# Mutating a minibinder against TonB

The target is the energy transducer TonB from Dokdonella sp., possibly a single domain of it.

Target sequence: MANALARVLWVLALVAPSQAMGCEVLEKLPHPGTFKRVCPNFPCPPMYPRTAVRERLEGNVVLRVRVAADGSVLGASILKASAHSVLDEAAVQYVRASHFPVYTPPGSSAPACYLVRVPIAFRFEGSVDKS

Starting binder sequence: MKIKLIFIFEDFDGNEVRLEMVLEKDENNKTITIKIRFLDKDEEIELDENDPSVKEAIAYARELMDEVLDDE

Folding the sequences together gives this model.
Amino acid sequence: MANALARVLWVLALVAPSQAMGCEVLEKLPHPGTFKRVCPNFPCPPMYPRTAVRERLEGNVVLRVRVAADGSVLGASILKASAHSVLDEAAVQYVRASHFPVYTPPGSSAPACYLVRVPIAFRFEGSVDKS
Amino acid sequence: MKIKLIFIFEDFDGNEVRLEMVLEKDENNKTITIKIRFLDKDEEIELDENDPSVKEAIAYARELMDEVLDDE
Repeated sequence: MANALARVLWVLALVAPSQAMGCEVLEKLPHPGTFKRVCPNFPCPPMYPRTAVRERLEGNVVLRVRVAADGSVLGASILKASAHSVLDEAAVQYVRASHFPVYTPPGSSAPACYLVRVPIAFRFEGSVDKS
Repeated sequence: MKIKLIFIFEDFDGNEVRLEMVLEKDENNKTITIKIRFLDKDEEIELDENDPSVKEAIAYARELMDEVLDDE
């Protein structure tokens, strides 16, 4: 049960100075249960745009999300766009309406803001035409 | 008519999380059936239609179906 202490000592030796410009960049979201509460209310309003449903658009969007110390979203930008801007805009709106997990950096007693990549995929199955 | 709208993202451990909205319209009764599922590898959840958030999602899905699939 002493593995947390060993991690703390290692981190102290390699701590980079905090910069005035921003939040720590994380490769993955902090633990756990994040995706059950992507929106403040469950279930979230559907995020698939009407135009995208009509035209059966699909795609992948990767966002860079800036998360405040309290888990609220400060901003979102597109790192990798889909082929359809309507999906990109929907992904941004979805994460801006979401709550993200609180992150406390190793060696700190207080939560901090962070930047994280959030990949989102839109898929459509089925047919609107009846035969 | 039946369509499935799928929204996929990743959790902390890199596990795929799948949100599915299944919309089905019965032509005879003009009803819309909506299921929203979280297909985490460990859990599926069905919705309580008395939940206010579920009612809001149903209203949005009805507008989608009327506009996209059958607006006559």

All structures and outcomes here are computed predictions, and none has been measured in an experiment.

## I6P+F9Y+L19I+L47I

In the binder's first strand, Ile6 pairs its backbone with target Arg123, and Phe9 grazes target Phe35 and Pro119. Binder Leu47 rests on target Phe42, while Leu19 has no lasting contact. Do these mutations affect binding at all?

Yes, they are predicted to weaken it, so the starting design remains the incumbent. No reliable pose emerges. Proline lacks a backbone NH and may disrupt strand pairing, though its effect is not isolated.

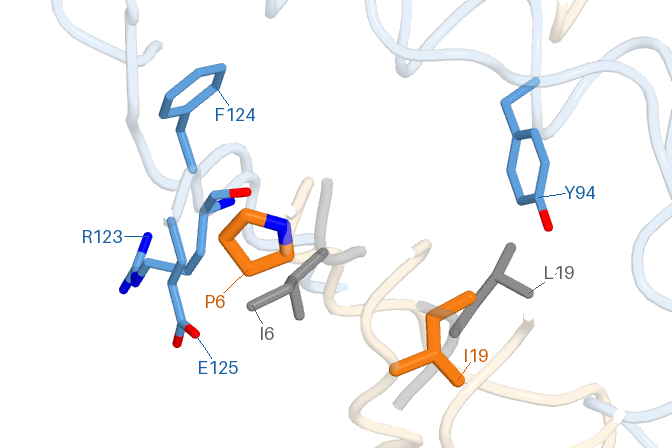
I6P and L19I overlaid on the earlier pose, with old side chains gray, new ones orange, and target Tyr94, Arg123, Phe124 and Glu125 blue. The close-ups each come from a single predicted structure, whose polar contacts are dashed; a bond that most other predictions lack is treated as absent in the text.

## F9M+F12E+V68Y

Binder Phe9 only skims the target, loop residue Phe12 lies along target Leu29 to Pro32, and helix residue Val68 meets target Val53. Does binding go down after these mutations?

No, predicted binding goes up, and this variant becomes the incumbent. Met9 nestles against target Phe35, Tyr94 and Ile120, Glu12 touches target Leu29, His31 and Gly33, and Tyr68 reaches target Arg54 and Val128. Methionine's flexibility and tyrosine's reach may fill the interface better, but the three mutations share the credit.

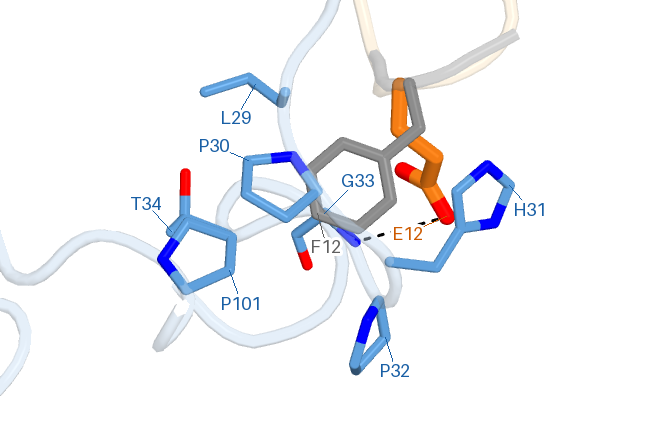
F12E beside target Leu29 through Thr34.

## K4E+F7Y+K41R+S53D

Binder Lys4 pairs with target Glu125, and Phe7 sits among target Pro46, Tyr94, Ile120 and Phe122. Binder Ser53 grazes target Phe42, and Lys41 has no regular partner. What affinity change is expected?

A large decrease is predicted, with no dependable pose, and the incumbent stays. A hydroxyl may be unwelcome in the largely nonpolar site around position 7, and Glu4 could repel target Glu125.

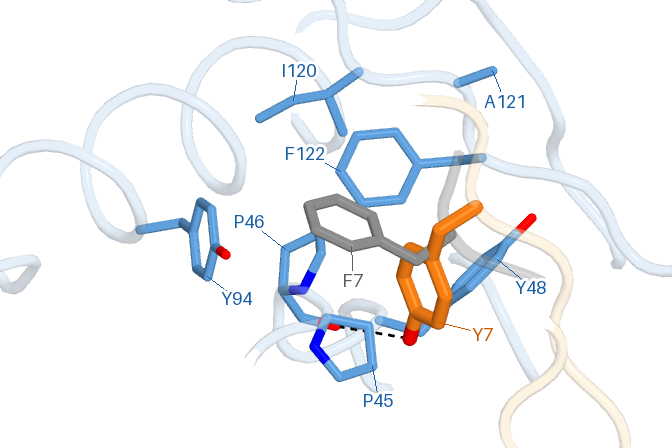
F7Y among target Pro46, Tyr94, Ile120 and Phe122.

## F7Y+E12L+V17R+L47T

Binder Phe7 occupies its nonpolar site, Glu12 touches the target loop around His31, and second-strand Val17 leans on target Phe35. Binder Leu47 now lacks a stable contact. How should these mutations affect complex formation?

It is predicted to be strongly disfavoured, and the variant, which cannot be placed reliably, is dropped. Tyr7 is again a suspect, although a charged Arg17 in a hydrophobic contact could also be costly.

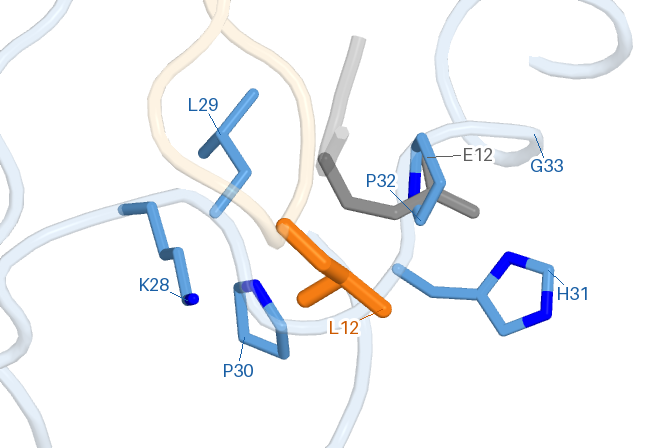
E12L beside target Lys28 through Gly33.

## E10H

Glu10, late in the binder's first strand, lies against target Pro119. Does histidine here make any difference?

Yes, it greatly weakens predicted binding, and the incumbent holds. The loss belongs to this mutation alone, but without a trustworthy pose the contacts cannot explain it.

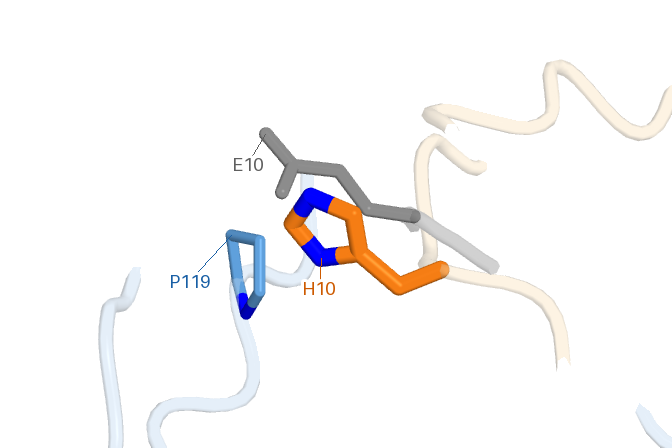
E10H next to target Pro119.

## I6W+M9V+D13R+Y60D

Binder Ile6 pairs with target Arg123, Met9 contacts target Phe35, Tyr94 and Ile120, and Asp13 brushes target Lys28 and His31. Helix residue Tyr60 touches target Met47 and hydrogen-bonds to the target's Tyr48 backbone. Does binding fall?

Yes, it is predicted to fall sharply, with no convincing pose, so nothing is kept. Aspartate probably cannot replace the ring and reach of Tyr60, and valine may be too short for position 9.

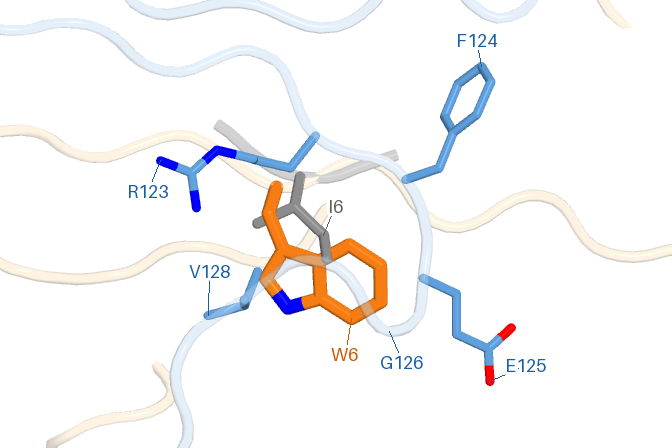
I6W near target Arg123, Phe124 and Glu125.

## K2Y+D13Q+K41E

Binder Lys2 lightly touches target Glu125 to Ser127, Asp13 skims target Lys28 and His31, and loop residue Lys41 has no persistent contact. What should happen to affinity?

The prediction is a steep drop, with an uncertain pose, and the incumbent remains. Such faint original contacts offer no clear explanation.

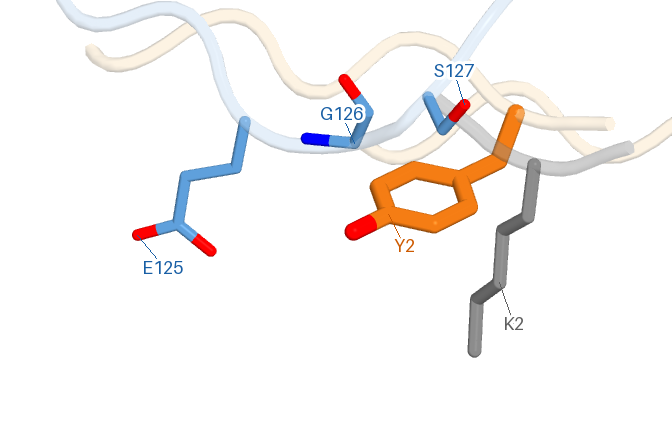
K2Y overlaid on the earlier pose beside target Glu125, Gly126 and Ser127.

## M1S

The binder's first residue, Met1, just reaches target Ser127 and Val128. What does serine here mean for complex formation?

It is predicted to be disfavoured, so the incumbent stands. Ser1 also makes only glancing contacts. Elsewhere the binder gains contacts with target Phe42 and Arg50 but loses others with Val53, Phe35 and Pro45, suggesting an indirect effect.

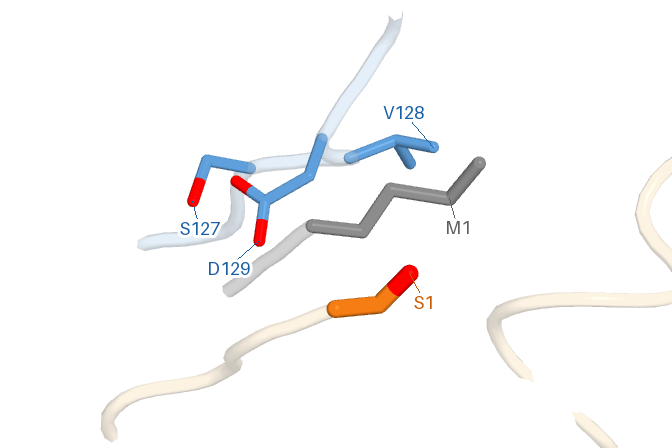
M1S near target Ser127, Val128 and Asp129.

## I8T+E10P+E12F+F38R

Binder Ile8 pairs with and rests on target Ala121, Glu10 meets target Pro119, and Glu12 lies by target His31. Third-strand Phe38 contacts target Phe35. Do these mutations alter binding?

Yes, modelled binding is much weaker, and the variant is set aside. Thr8 keeps the backbone bond but loses the packing, Phe12 only grazes the target loop, and Arg38 finds no stable partner. Pro10 touches target Val118 and Pro119. Lost hydrophobic contact at binder positions 8 and 38 is a plausible cause.

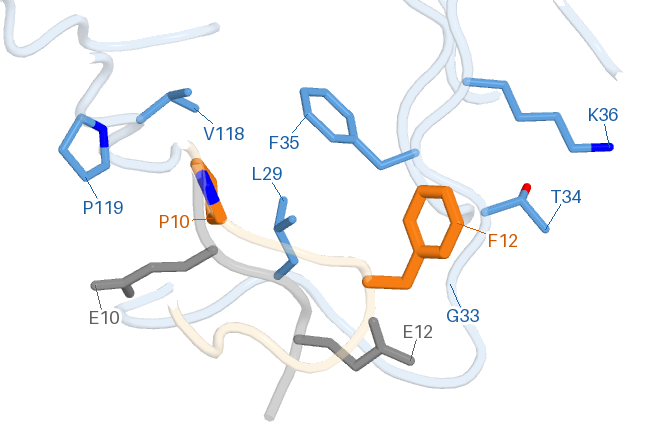
E12F and E10P near target Leu29, Phe35, Val118 and Pro119, with the old binder overlaid on the new pose.

## M1S+E10P+I34Y+I36L

Binder Met1 skims target Ser127 and Val128, and Glu10 rests on target Pro119. Ile34 and Ile36, in the binder's third strand, make no lasting contact. Is binding reduced?

No, it is predicted to improve, giving a new incumbent with a shifted pose. Pro10 meets target Val118, and its backbone hydrogen-bonds to target Arg37. Leu36 settles on target Phe42 and Pro45, while Ser1 and Tyr34 make only light contact. Binder Glu12 and Asp13 gain backbone bonds to target Phe35 and His31, respectively. M1S and E10P both appeared in losing variants, so their value may depend on the accompanying mutations.

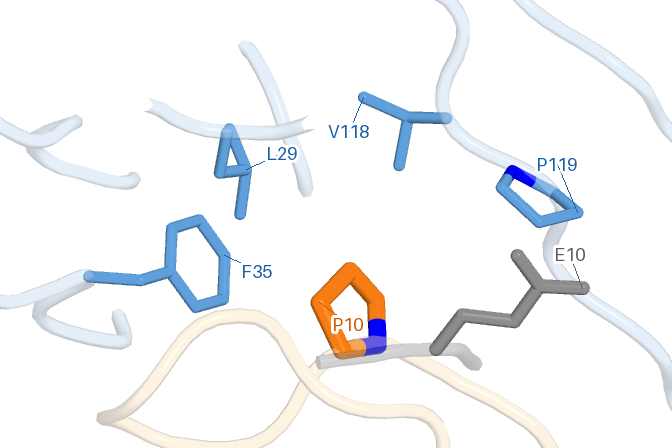
E10P with target Leu29, Phe35, Val118 and Pro119.

## I8A+D11E+D13Q+L19N

Binder Ile8 pairs with target Ala121, Asp11 brushes target Phe35 and Arg37, and Asp13 bonds through its backbone to target His31. Binder Leu19 now covers target Pro45. Which way should affinity move, if at all?

It is expected to fall a long way, so the incumbent is retained. No pose is reliable, but shrinking Ile8 and making position 19 polar probably removes useful hydrophobic surface.

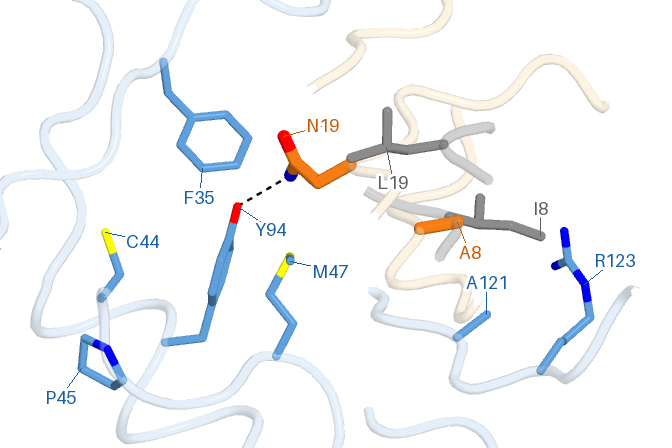
I8A and L19N near target Pro45, Met47, Ala121 and Arg123.

## L69F

Leu69, near the end of the binder's helix, has no consistent target contact. What is the effect of phenylalanine on complex formation?

Formation is predicted to be favoured, and L69F joins the incumbent. Phe69 has no consistent contact either, though neighbouring Tyr68 gains a backbone hydrogen bond to target Arg56, and binder Lys2 and Asp71 lose contacts. The helix may settle differently, but the contacts do not clearly explain the gain.

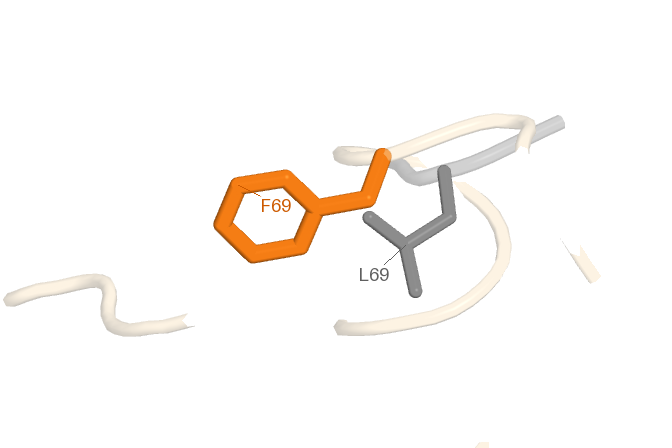
L69F, with no target residue close enough to be drawn.

## F7T+M9Y+P10R+E63Q

Binder Phe7 sits among target Pro45, Pro46, Tyr48 and Phe122, and Met9 touches target Arg37 and Pro45. Binder Pro10 engages target Phe35, Arg37 and Val118, while Glu63 forms a salt bridge with target Arg50. Do these mutations matter for binding?

Yes, predicted binding weakens greatly, and none is kept. In a shifted pose, Thr7 meets target Met47, Tyr9 meets target Phe35, and Arg10 hardly reaches the target. Gln63 trades the salt bridge for a hydrogen bond. Vacating the aromatic site likely contributes.

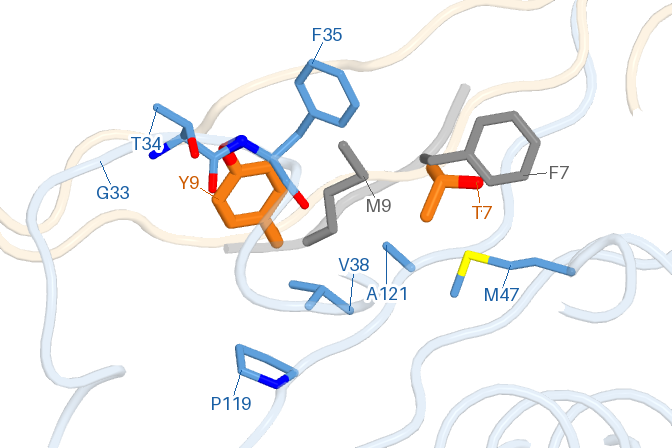
M9Y and F7T near target Phe35, Met47 and Ala121, with the old binder overlaid on the new pose.

## M9L+D13H+Y60F+E67D

Binder Met9 contacts target Arg37 and Pro45, and Asp13 bonds to target His31. On the helix, Tyr60 hydrogen-bonds to the target backbone at Tyr48 and Arg50, and Glu67 forms a salt bridge with target Arg54. Does binding decline?

Yes, the predicted decline is large, leaving the incumbent in place. Leu9 finds target Pro46 and Ile120, His13 touches target Pro32, and Asp67 bridges both arginines. Phe60 keeps its packing but loses the hydrogen bonds, suggesting that the hydroxyl matters, although no variant tests it alone.

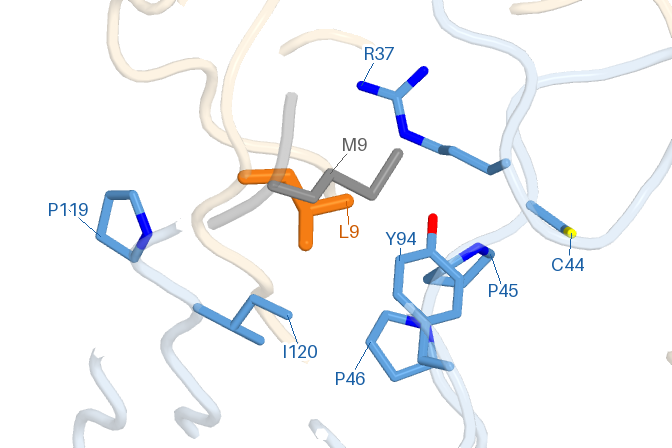
M9L among target Arg37, Pro45, Pro46 and Ile120.

## F7V+M9R+E12K+Y68I

Binder Phe7 and Met9 both touch target Pro45, and Glu12 pairs its backbone with target Phe35. Binder Tyr68 lies against target Val53, Arg56 and Phe124. What is the expected change in affinity?

A large predicted decrease rules this variant out. The pose shifts: Val7 retains only target Pro46 and Phe122, and Ile68 meets target Val53 and Val128 but loses Arg56. Arg9 hydrogen-bonds to target Tyr94, and Lys12 touches target Pro32 and Phe35. These new contacts apparently cannot offset losing two aromatic rings and the backbone bonds of binder positions 10 and 12.

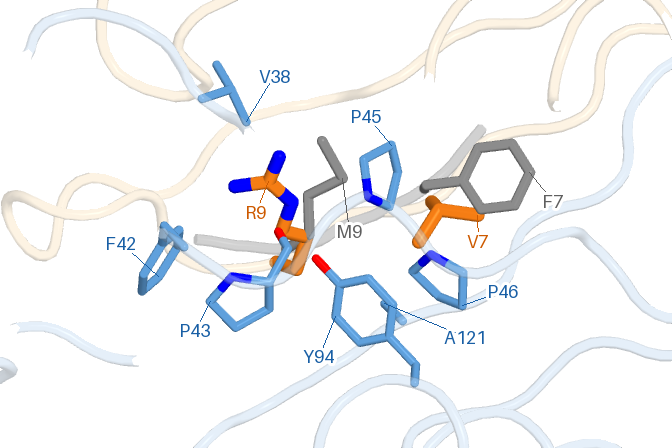
M9R and F7V near target Phe42, Pro46, Tyr94 and Ala121.

## M9F+E12F+L64I+Y68V

Binder Met9 meets target Arg37 and Pro45, and Glu12 pairs with target Phe35. Helix residues Leu64 and Tyr68 share target Val53 and reach target Arg50 and Arg56, respectively. How does complex formation fare?

It is predicted to be disfavoured, and the incumbent continues. In an altered pose, Phe12 spreads over target Leu29, Pro32, Phe35 and Pro101, but Phe9 keeps only target Pro45, and Ile64 and Val68 only target Val53. The helix may lose more than the loop gains.

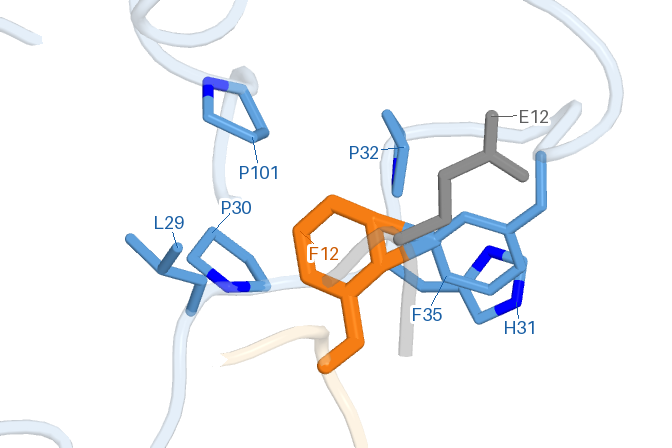
E12F near target Leu29, Pro32, Phe35 and Pro101, with the old binder overlaid on the new pose.

## K2E+E20Q+I58K+L64V

Binder Lys2 and Ile58 lack stable contacts, second-strand Glu20 grazes target Glu125, and Leu64 rests on target Arg50 and Val53. Does binding drop?

No, it is predicted to rise, and this variant takes over as incumbent. Glu2 pairs its backbone with target Val128, Gln20 hydrogen-bonds to target Glu125, and Val64 keeps both partners. Lys58 makes no lasting contact, while binder Ser1 gains a bond to the target's Lys130 backbone. Longer strand pairing and less repulsion near target Glu125 may both help.

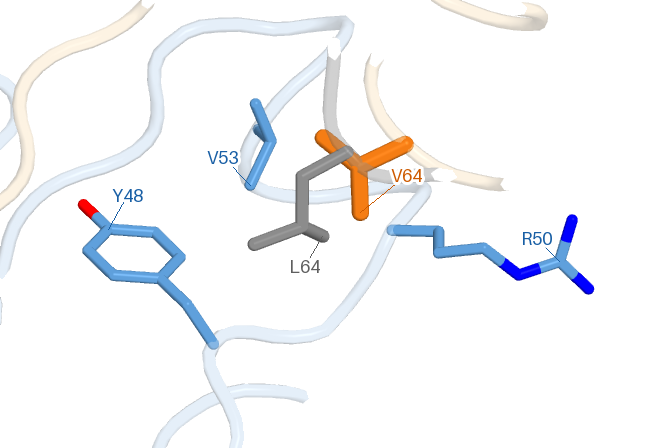
L64V beside target Tyr48, Arg50 and Val53.

## K4F+F7T+S53T+Y68I

Binder Lys4 pairs with target Glu125 and Gly126, Phe7 fills its nonpolar site, and Ser53 touches target Cys39 and Phe42. Binder Tyr68 lies on target Val53, Arg54 and Phe124 and hydrogen-bonds to target Arg56 and Ser127. Is binding affected?

Yes, it is predicted to be far weaker, and the variant is discarded. Phe4 still pairs with target Glu125, but Thr7 keeps only target Pro46, Thr53 loosens, and Ile68 makes no hydrogen bonds. Binder Ser1 and Glu2 lose their bonds too. Removing the rings at 7 and 68 is again a likely cause.

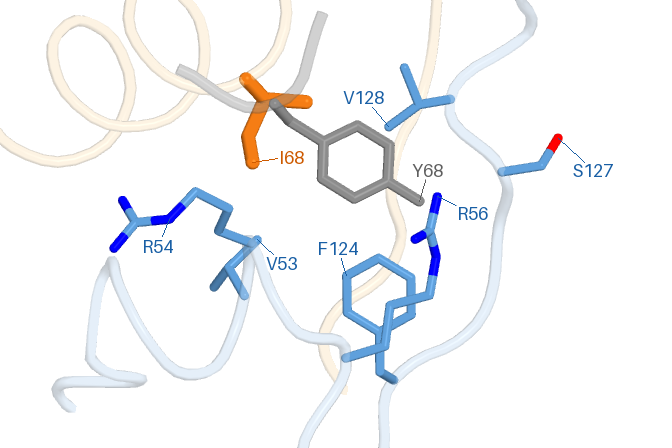
Y68I among target Val53, Arg56, Phe124, Ser127 and Val128.

## E12W+E67D+Y68V

Binder Glu12 now only skims the target loop around His31, Glu67 forms a salt bridge with target Arg50, and Tyr68 spans target Val53, Arg56 and Ser127. What should these mutations do to affinity?

A large decrease is predicted, so the incumbent stays. Trp12 contacts target His31, Pro32, Arg37 and Pro43, and Asp67 bridges target Arg50 and Arg54. However, Val68 scarcely reaches the target, and hydrogen bonds at the start of the binder's first strand disappear. Tyr68 may help hold the target's tail in place for that pairing.

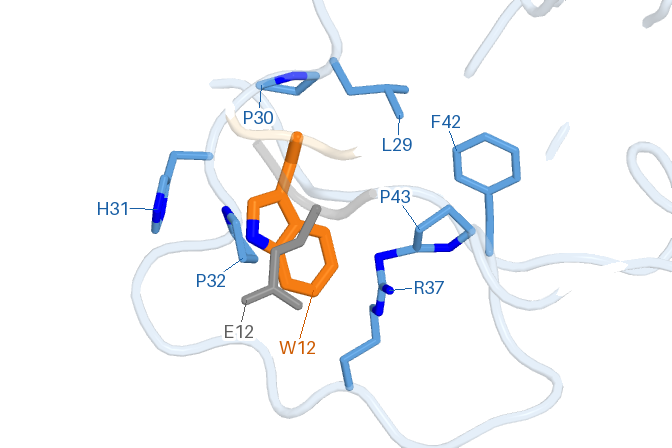
E12W near target His31, Pro32, Arg37 and Pro43.

## What this target wants from a binder

The best design overall carries M1S+K2E+F9M+P10 in place of Glu10, together with F12E+E20Q+I34Y+I36L+I58K+L64V+V68Y+L69F. It is predicted to bind far better than the start, with a confidently modelled interface.

Final binder sequence: SEIKLIFIMPDEDGNEVRLQMVLEKDENNKTITYKLRFLDKDEEIELDENDPSVKEAKAYAREVMDEYFDDE

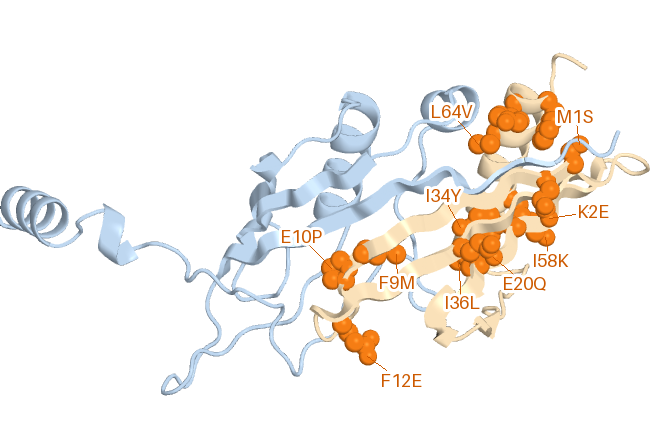
The whole final complex, with the target pale blue, the binder pale orange, and side chains that differ from the start as orange spheres.

The predictions favour a first strand that pairs along the target's edge, with binder positions 2, 4, 6 and 8 bonding to target Val128, Glu125, Arg123 and Ala121, respectively. On that strand they favour Phe7 against target Pro45, Pro46, Tyr48 and Phe122, followed by hydrophobic Ile8 and flexible Met9. Proline can fit at position 10, beyond the paired stretch. Nonpolar binder residues Leu19, Leu36 and Phe38 cover the target loop from Phe42 to Pro45.

On the binder's helix, they favour tyrosines at 60 and 68, which both pack and hydrogen-bond, and glutamates at 63 and 67 facing target Arg50. Neutral binder Gln20 appears to suit acidic target Glu125.

The predictions argue against proline within the paired stretch, tyrosine or small residues at 7, histidine at 10, losing the hydroxyl at 60, and valine or isoleucine at 68. Aromatic residues at 12 can add contacts yet rescue no variant. Apart from histidine at 10, these warnings are inferred from mutations made in combination.